Fitting an antibody to a rhodanese-like domain from Hexamita inflata

This site poses a problem of mixed chemistry. Aromatic rings on a loop lie beside helices bearing amides, charges and aliphatic side chains, so a binder must cover nonpolar surface while giving partners to the polar groups it buries.

The target is a rhodanese-like domain from Hexamita inflata, possibly part of a larger protein: MMQMFSPSSLIIDVRDHDYGLGGCIQNAIHIPHFYPQKIINRVNNSPFIFIYVYCQCGLNRSVKIANILRENCFGKEIFVIEGGFTQFSDEFRQFIV

The starting binder is an antibody Fv: VH: QVQLLESGAVLARPGTSVKISCKASGFNITYYNMHWVKQRPGQGLEWIGGNLVGLDSAMYDPKFQGRVTITADTSTSTVFMELSSLRSEDTAVYYCAREGPDSLDYWGQGTLVTVSS VL: DIQMTQSPSSLSASVGDRVTITCKASQDIDKWLSWYQQKPEKAPKSLIYYASSLADGVPSRFSGSGSGTDYTLTISSLQPEDFATYYCLQDKDYHLTFGGGTKVEIK

Binder residues carry H: for the heavy chain or L: for the light chain, and target residues have no prefix, so H33 is a target histidine. Numbering runs sequentially along each chain. All structures and outcomes here come from computed predictions of the interface, not from measurements. Each variant is compared with the current lead, initially the starting design.

In CDR-H2, H:S57 hydrogen bonds to the target's H33. What follows from S to E at position H:57?

Prediction: The change is computed to be unfavorable. No reliable pose emerges, so the new contacts are unknown. A longer, charged side chain may not fit where serine makes its short-range bond.

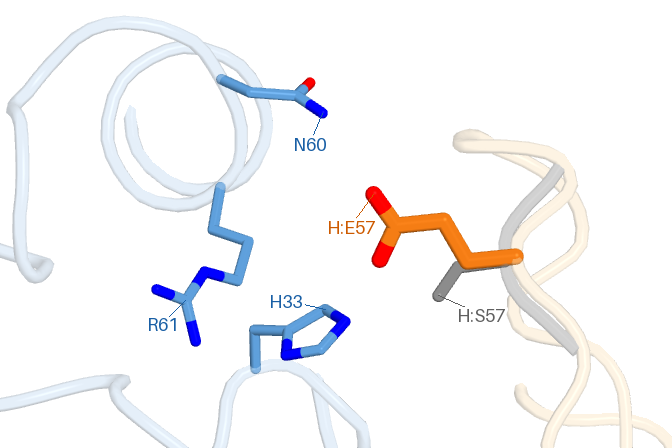
S to E at H:57, overlaid on the current lead's pose near H33, N60 and R61, with the old side chain gray, the new one orange and target residues blue. In every panel, a dashed line is a polar contact in that particular model; the text counts only contacts that most of the models share.

H:Y31 in CDR-H1 lies against I68, E71 and N72, hydrogen bonds to E71, and bonds to Q37 through its backbone. How does Y to I at position H:31 fare?

Prediction: It is computed to be unfavorable, and its placement on the target is uncertain. Perhaps a short, branched side chain cannot cover the helix as the ring does.

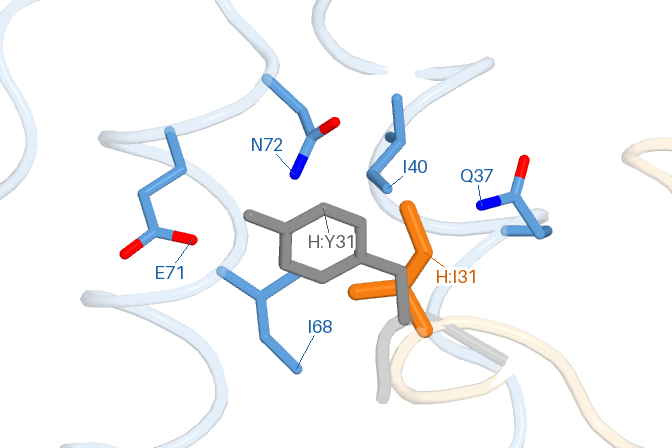
Y to I at H:31, with Q37, I40, I68, E71 and N72.

L:L96 in CDR-L3 rests against Y35. What does L to P at position L:96 do?

Prediction: This change is computed to be strongly favorable, and the variant becomes the current lead. Proline still rests against Y35, so the contacts alone do not explain the gain. Its ring restricts the backbone and may hold the loop in a shape that suits the tyrosine.

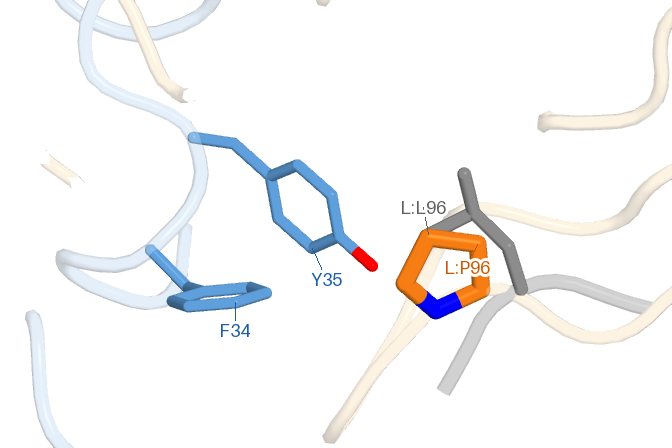
L to P at L:96, with F34 and Y35.

In CDR-H3, H:P101 sits against Q37 and N41. What is the effect of P to S at position H:101?

Prediction: The effect is computed to be unfavorable. Serine touches the same amides but adds no hydrogen bond to them. The cost may lie in a more flexible loop or in the loss of proline's nonpolar surface.

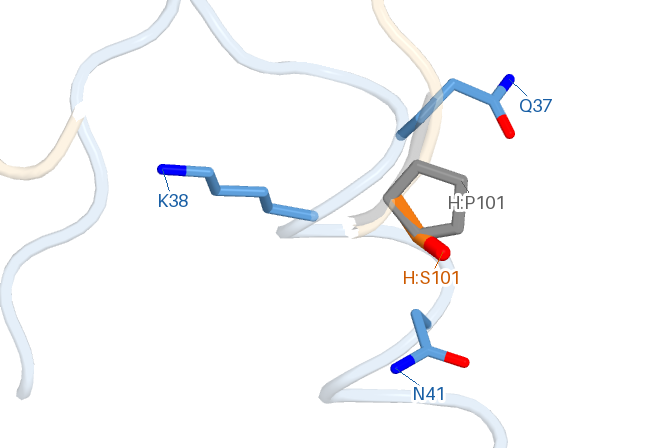
P to S at H:101, with Q37, K38 and N41.

In the current lead, which carries L:P96, H:Y31 still meets Q37, I68, E71 and N72. How does Y to I at position H:31 fare in this background?

Prediction: Here it is computed to be strongly unfavorable. The backbone bond to Q37 survives, but the packing on I68, E71 and N72 and the hydrogen bond to E71 disappear. Isoleucine apparently lacks the reach and flat face to span this patch.

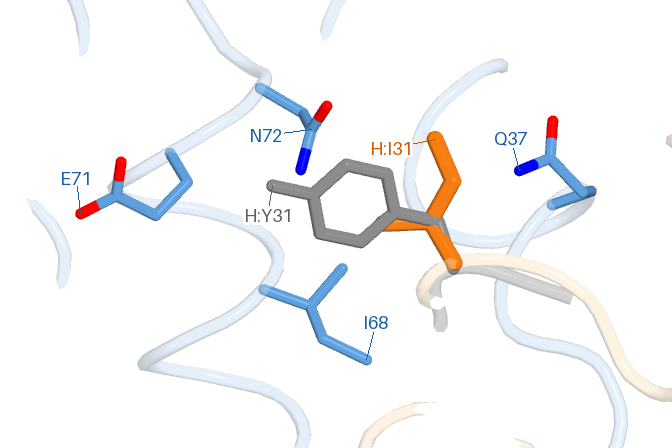
Y to I at H:31, with Q37, I68, E71 and N72.

H:N33 in CDR-H1 touches F34 and hydrogen bonds to its backbone. What comes of N to T at position H:33?

Prediction: Threonine is computed to be strongly favorable, and this variant takes over as the current lead, keeping L:P96. Both interactions with F34 persist, leaving no obvious new contact to credit. Threonine may supply the bond from a less flexible, less polar side chain that sits better beside an aromatic ring.

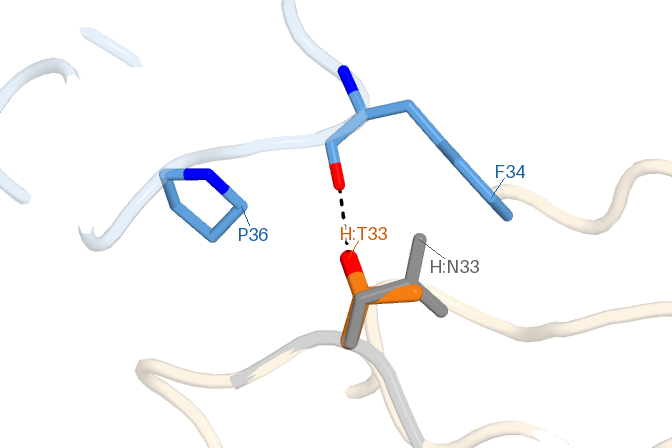
N to T at H:33, with F34 and P36.

H:E99 in CDR-H3 packs against Y35. How does the interface respond to E to A at position H:99?

Prediction: The change is computed to be neutral and is not kept. Alanine leaves Y35 and only grazes Q37. The glutamate's packing may contribute little, or its loss may be offset by removing a charge from the interface.

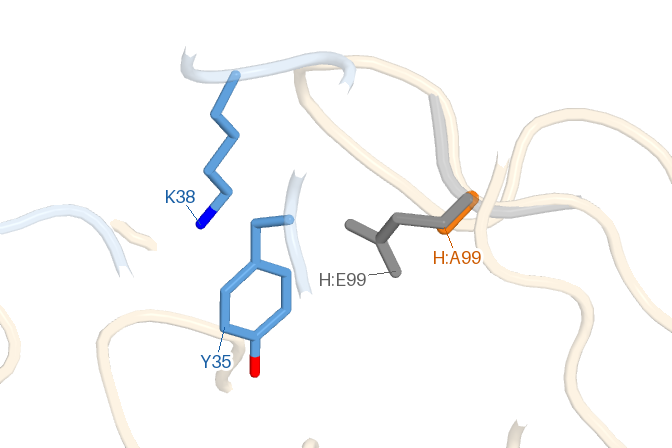
E to A at H:99, with Y35 and K38.

H:Y32 in CDR-H1 lies against Q37. What happens with Y to L at position H:32?

Prediction: The result is computed to be strongly unfavorable. Leucine still touches Q37, but H:Y31 stops packing on E71 and N72, and H:P101 loses Q37. H:E99 gains contact with Q37, including a hydrogen bond to its backbone, without making up the loss. The tyrosine probably helps position its neighbors.

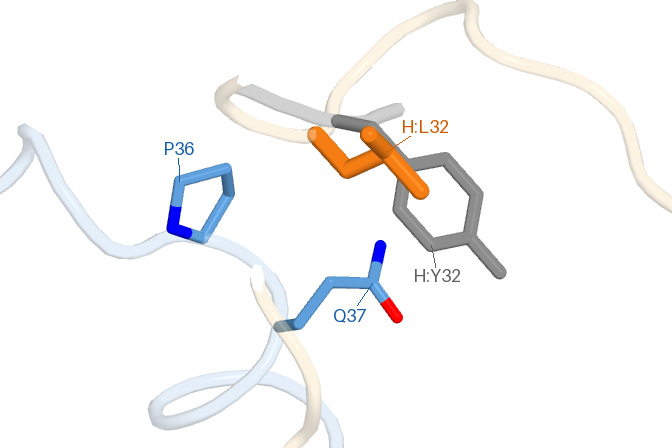
Y to L at H:32, with P36 and Q37.

In CDR-H2, H:M59 touches D16 and F34. What does M to N at position H:59 bring?

Prediction: It is computed to make little difference, and the current lead stands. Asparagine keeps F34 and loses D16, which suggests that neither the D16 contact nor a long nonpolar chain is essential here.

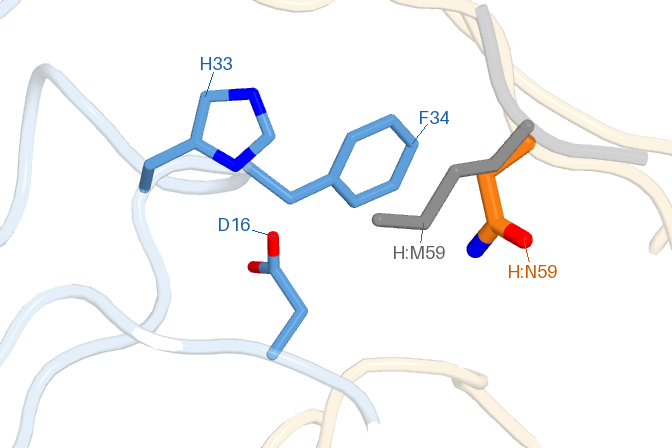
M to N at H:59, with D16, H33 and F34.

H:G50 in CDR-H2 makes only glancing contact with F34. What is the outcome of G to D at position H:50?

Prediction: Aspartate is computed to be strongly unfavorable, and the complex cannot be modelled with confidence. Glycine plausibly leaves room for the F34 ring, whereas aspartate would crowd it and bury a charge.

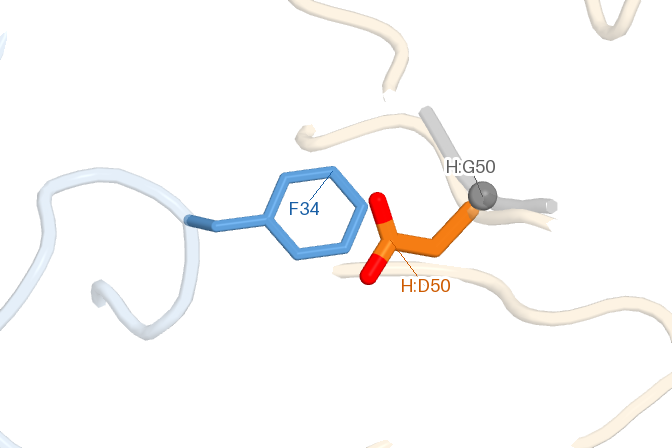
G to D at H:50, overlaid on the current lead's pose beside F34.

H:Y31 packs along I68, E71 and N72, with hydrogen bonds to E71 and, through its backbone, Q37. How does Y to F at position H:31 compare?

Prediction: The two are computed to be about equal, so tyrosine stays. Phenylalanine keeps the packing and the backbone bond, losing only the hydrogen bond to E71. Together with the isoleucine variants, this points to the ring as the important part.

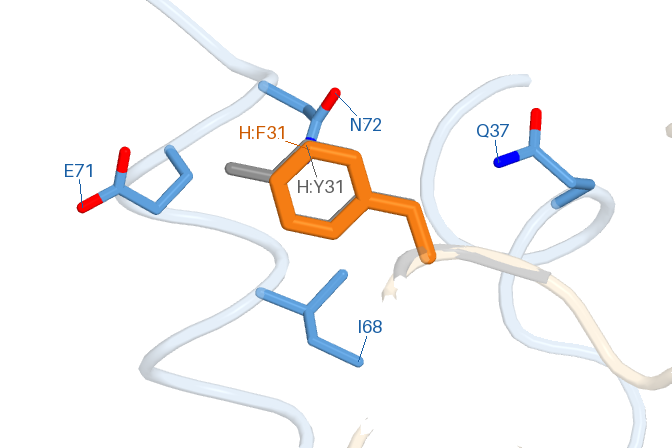
Y to F at H:31, with Q37, I68, E71 and N72.

L:D91 in CDR-L3 touches Y35 and holds K38 through a salt bridge and a backbone hydrogen bond. What results from D to E at position L:91?

Prediction: The longer acid is computed to be neutral and is not adopted. It retains Y35 and the salt bridge but loses the backbone bond, while H:E99 gains a salt bridge to K38. The flexible lysine seems to accept more than one arrangement of nearby acids.

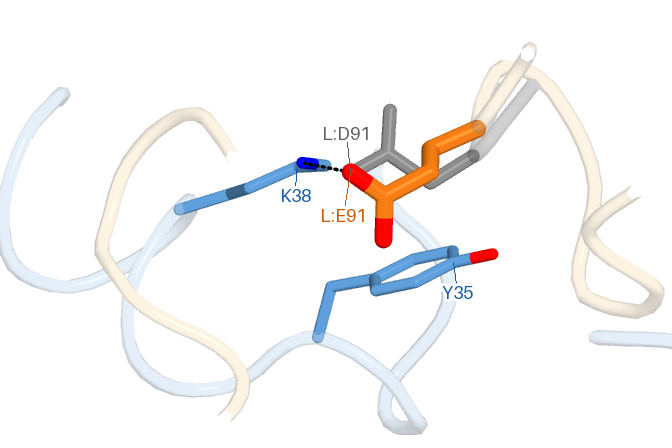
D to E at L:91, with Y35 and K38.

In CDR-L1, L:W32 leans on K38. What follows from W to L at position L:32?

Prediction: Little change is computed, and tryptophan remains. Leucine hardly reaches K38, so covering this lysine with a ring appears to add little.

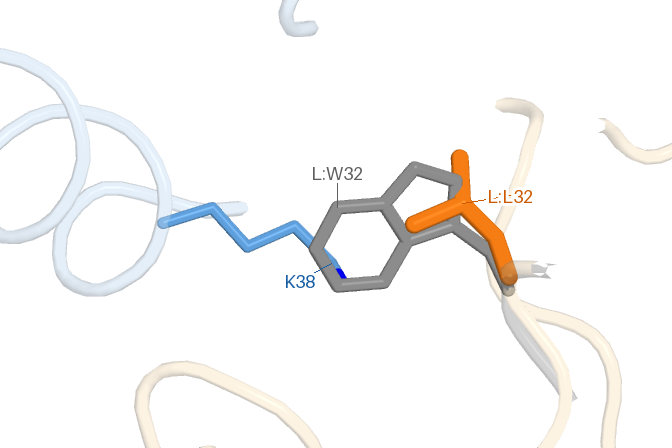
W to L at L:32, with K38.

L:H95 in CDR-L3 just brushes F34 and Y35. What does H to L at position L:95 do?

Prediction: This variant is computed to be level with the current lead, which is retained. Leucine only skims Y35, probably too lightly for its hydrophobicity to count.

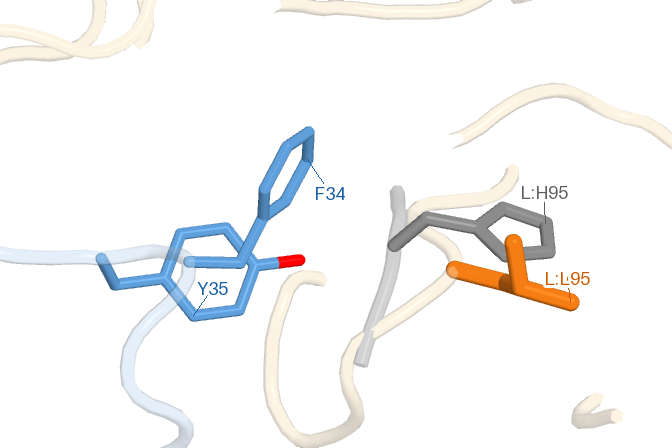
H to L at L:95, with F34 and Y35.

L:D93 in CDR-L3 hydrogen bonds to Y35 through its own backbone. How does D to S at position L:93 fare?

Prediction: The change is computed to be neutral and is set aside. Serine makes the same bond, as might be expected of an interaction that does not use the side chain.

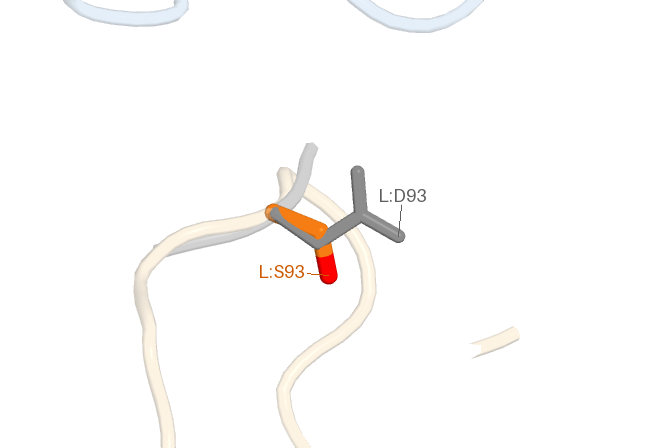
D to S at L:93, with no target residue close enough to be drawn.

H:T33 touches F34 and hydrogen bonds to its backbone. What is the effect of T to F at position H:33?

Prediction: Phenylalanine is computed to be unfavorable. It packs on F34 and Y35 but cannot make the hydrogen bond. H:L52 and L:Y94 gain contact with F34, and H:E99 forms a salt bridge with K38, while H:H35 and H:W47 lose F34 and H:Y31 no longer packs on E71. The bulky ring probably shifts F34 out of its seat, adding to the cost of the lost bond.

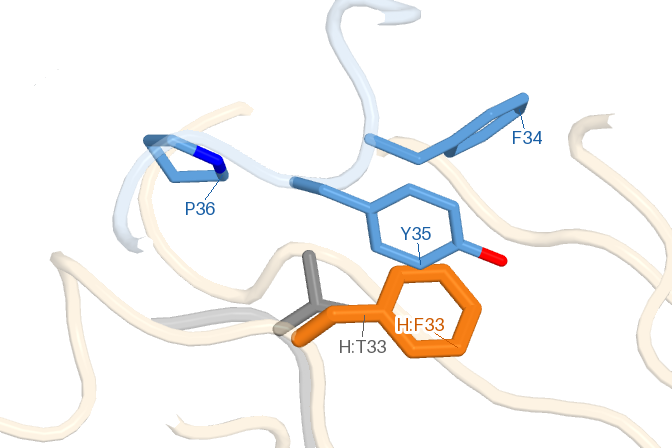
T to F at H:33, with F34, Y35 and P36.

H:L55 in CDR-H2 lies against K64 and I68. What happens with L to M at position H:55?

Prediction: Methionine is computed to perform much like leucine and is not carried forward. It keeps K64 and exchanges I68 for H33 and R61, apparently trading one patch of packing for a comparable one.

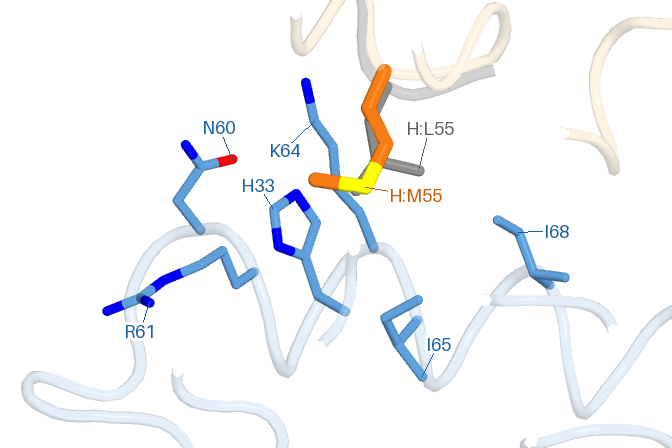
L to M at H:55, with H33, N60, R61, K64, I65 and I68.

L:H95 sits at the fringe of F34 and Y35. What comes of H to Q at position L:95?

Prediction: The outcome is computed to be neutral, and histidine stays. Like leucine, glutamine makes only slight contact with Y35, suggesting a peripheral position that accepts polar and nonpolar residues alike.

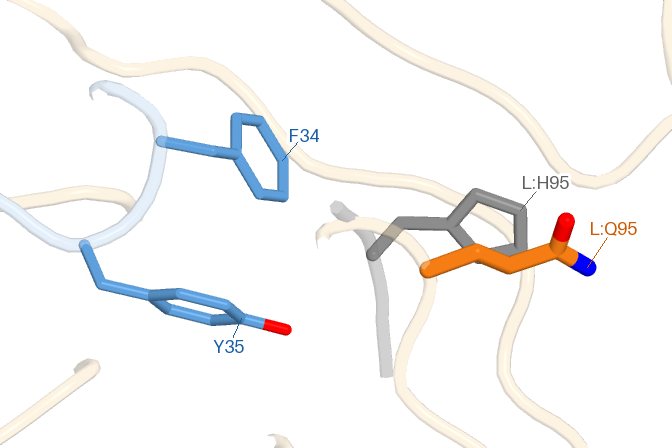
H to Q at L:95, with F34 and Y35.

The best design overall combines L to P at position L:96 with N to T at position H:33. It is computed to be strongly favorable relative to the start, and its interface is modelled with confidence.

Its sequence is: VH: QVQLLESGAVLARPGTSVKISCKASGFNITYYTMHWVKQRPGQGLEWIGGNLVGLDSAMYDPKFQGRVTITADTSTSTVFMELSSLRSEDTAVYYCAREGPDSLDYWGQGTLVTVSS VL: DIQMTQSPSSLSASVGDRVTITCKASQDIDKWLSWYQQKPEKAPKSLIYYASSLADGVPSRFSGSGSGTDYTLTISSLQPEDFATYYCLQDKDYHPTFGGGTKVEIK

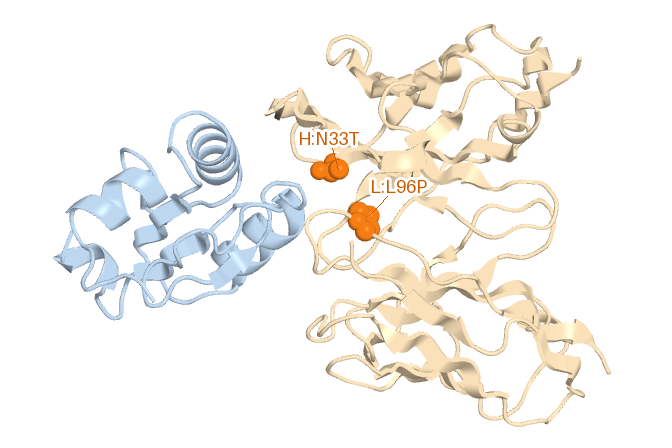
The whole final complex, with the target pale blue, the binder pale orange and side chains that differ from the start as orange spheres.

For this target, the predictions favor a close fit around F34 and Y35. F34, also flanked by H:H35 and the framework residue H:W47, is best served by a compact hydrogen-bonding threonine at H:33 and by glycine at H:50. Against Y35, proline at L:96 is preferred to leucine. Along the helices, the predictions favor an aromatic ring at H:31, either tyrosine or phenylalanine, to cover I68, E71 and N72, with tyrosine at H:32 and proline at H:101 beside Q37. Serine at H:57 suits H33, and either acid at L:91 pairs with K38, although no variant tests removing that charge.

Positions H:55, H:59, H:99, L:32, L:93 and L:95 tolerate the substitutions tried, without predicted gain. The predictions argue against acids at H:50 or H:57, a bulky ring at H:33, aliphatic replacements for the rings at H:31 and H:32, and serine in place of H:P101.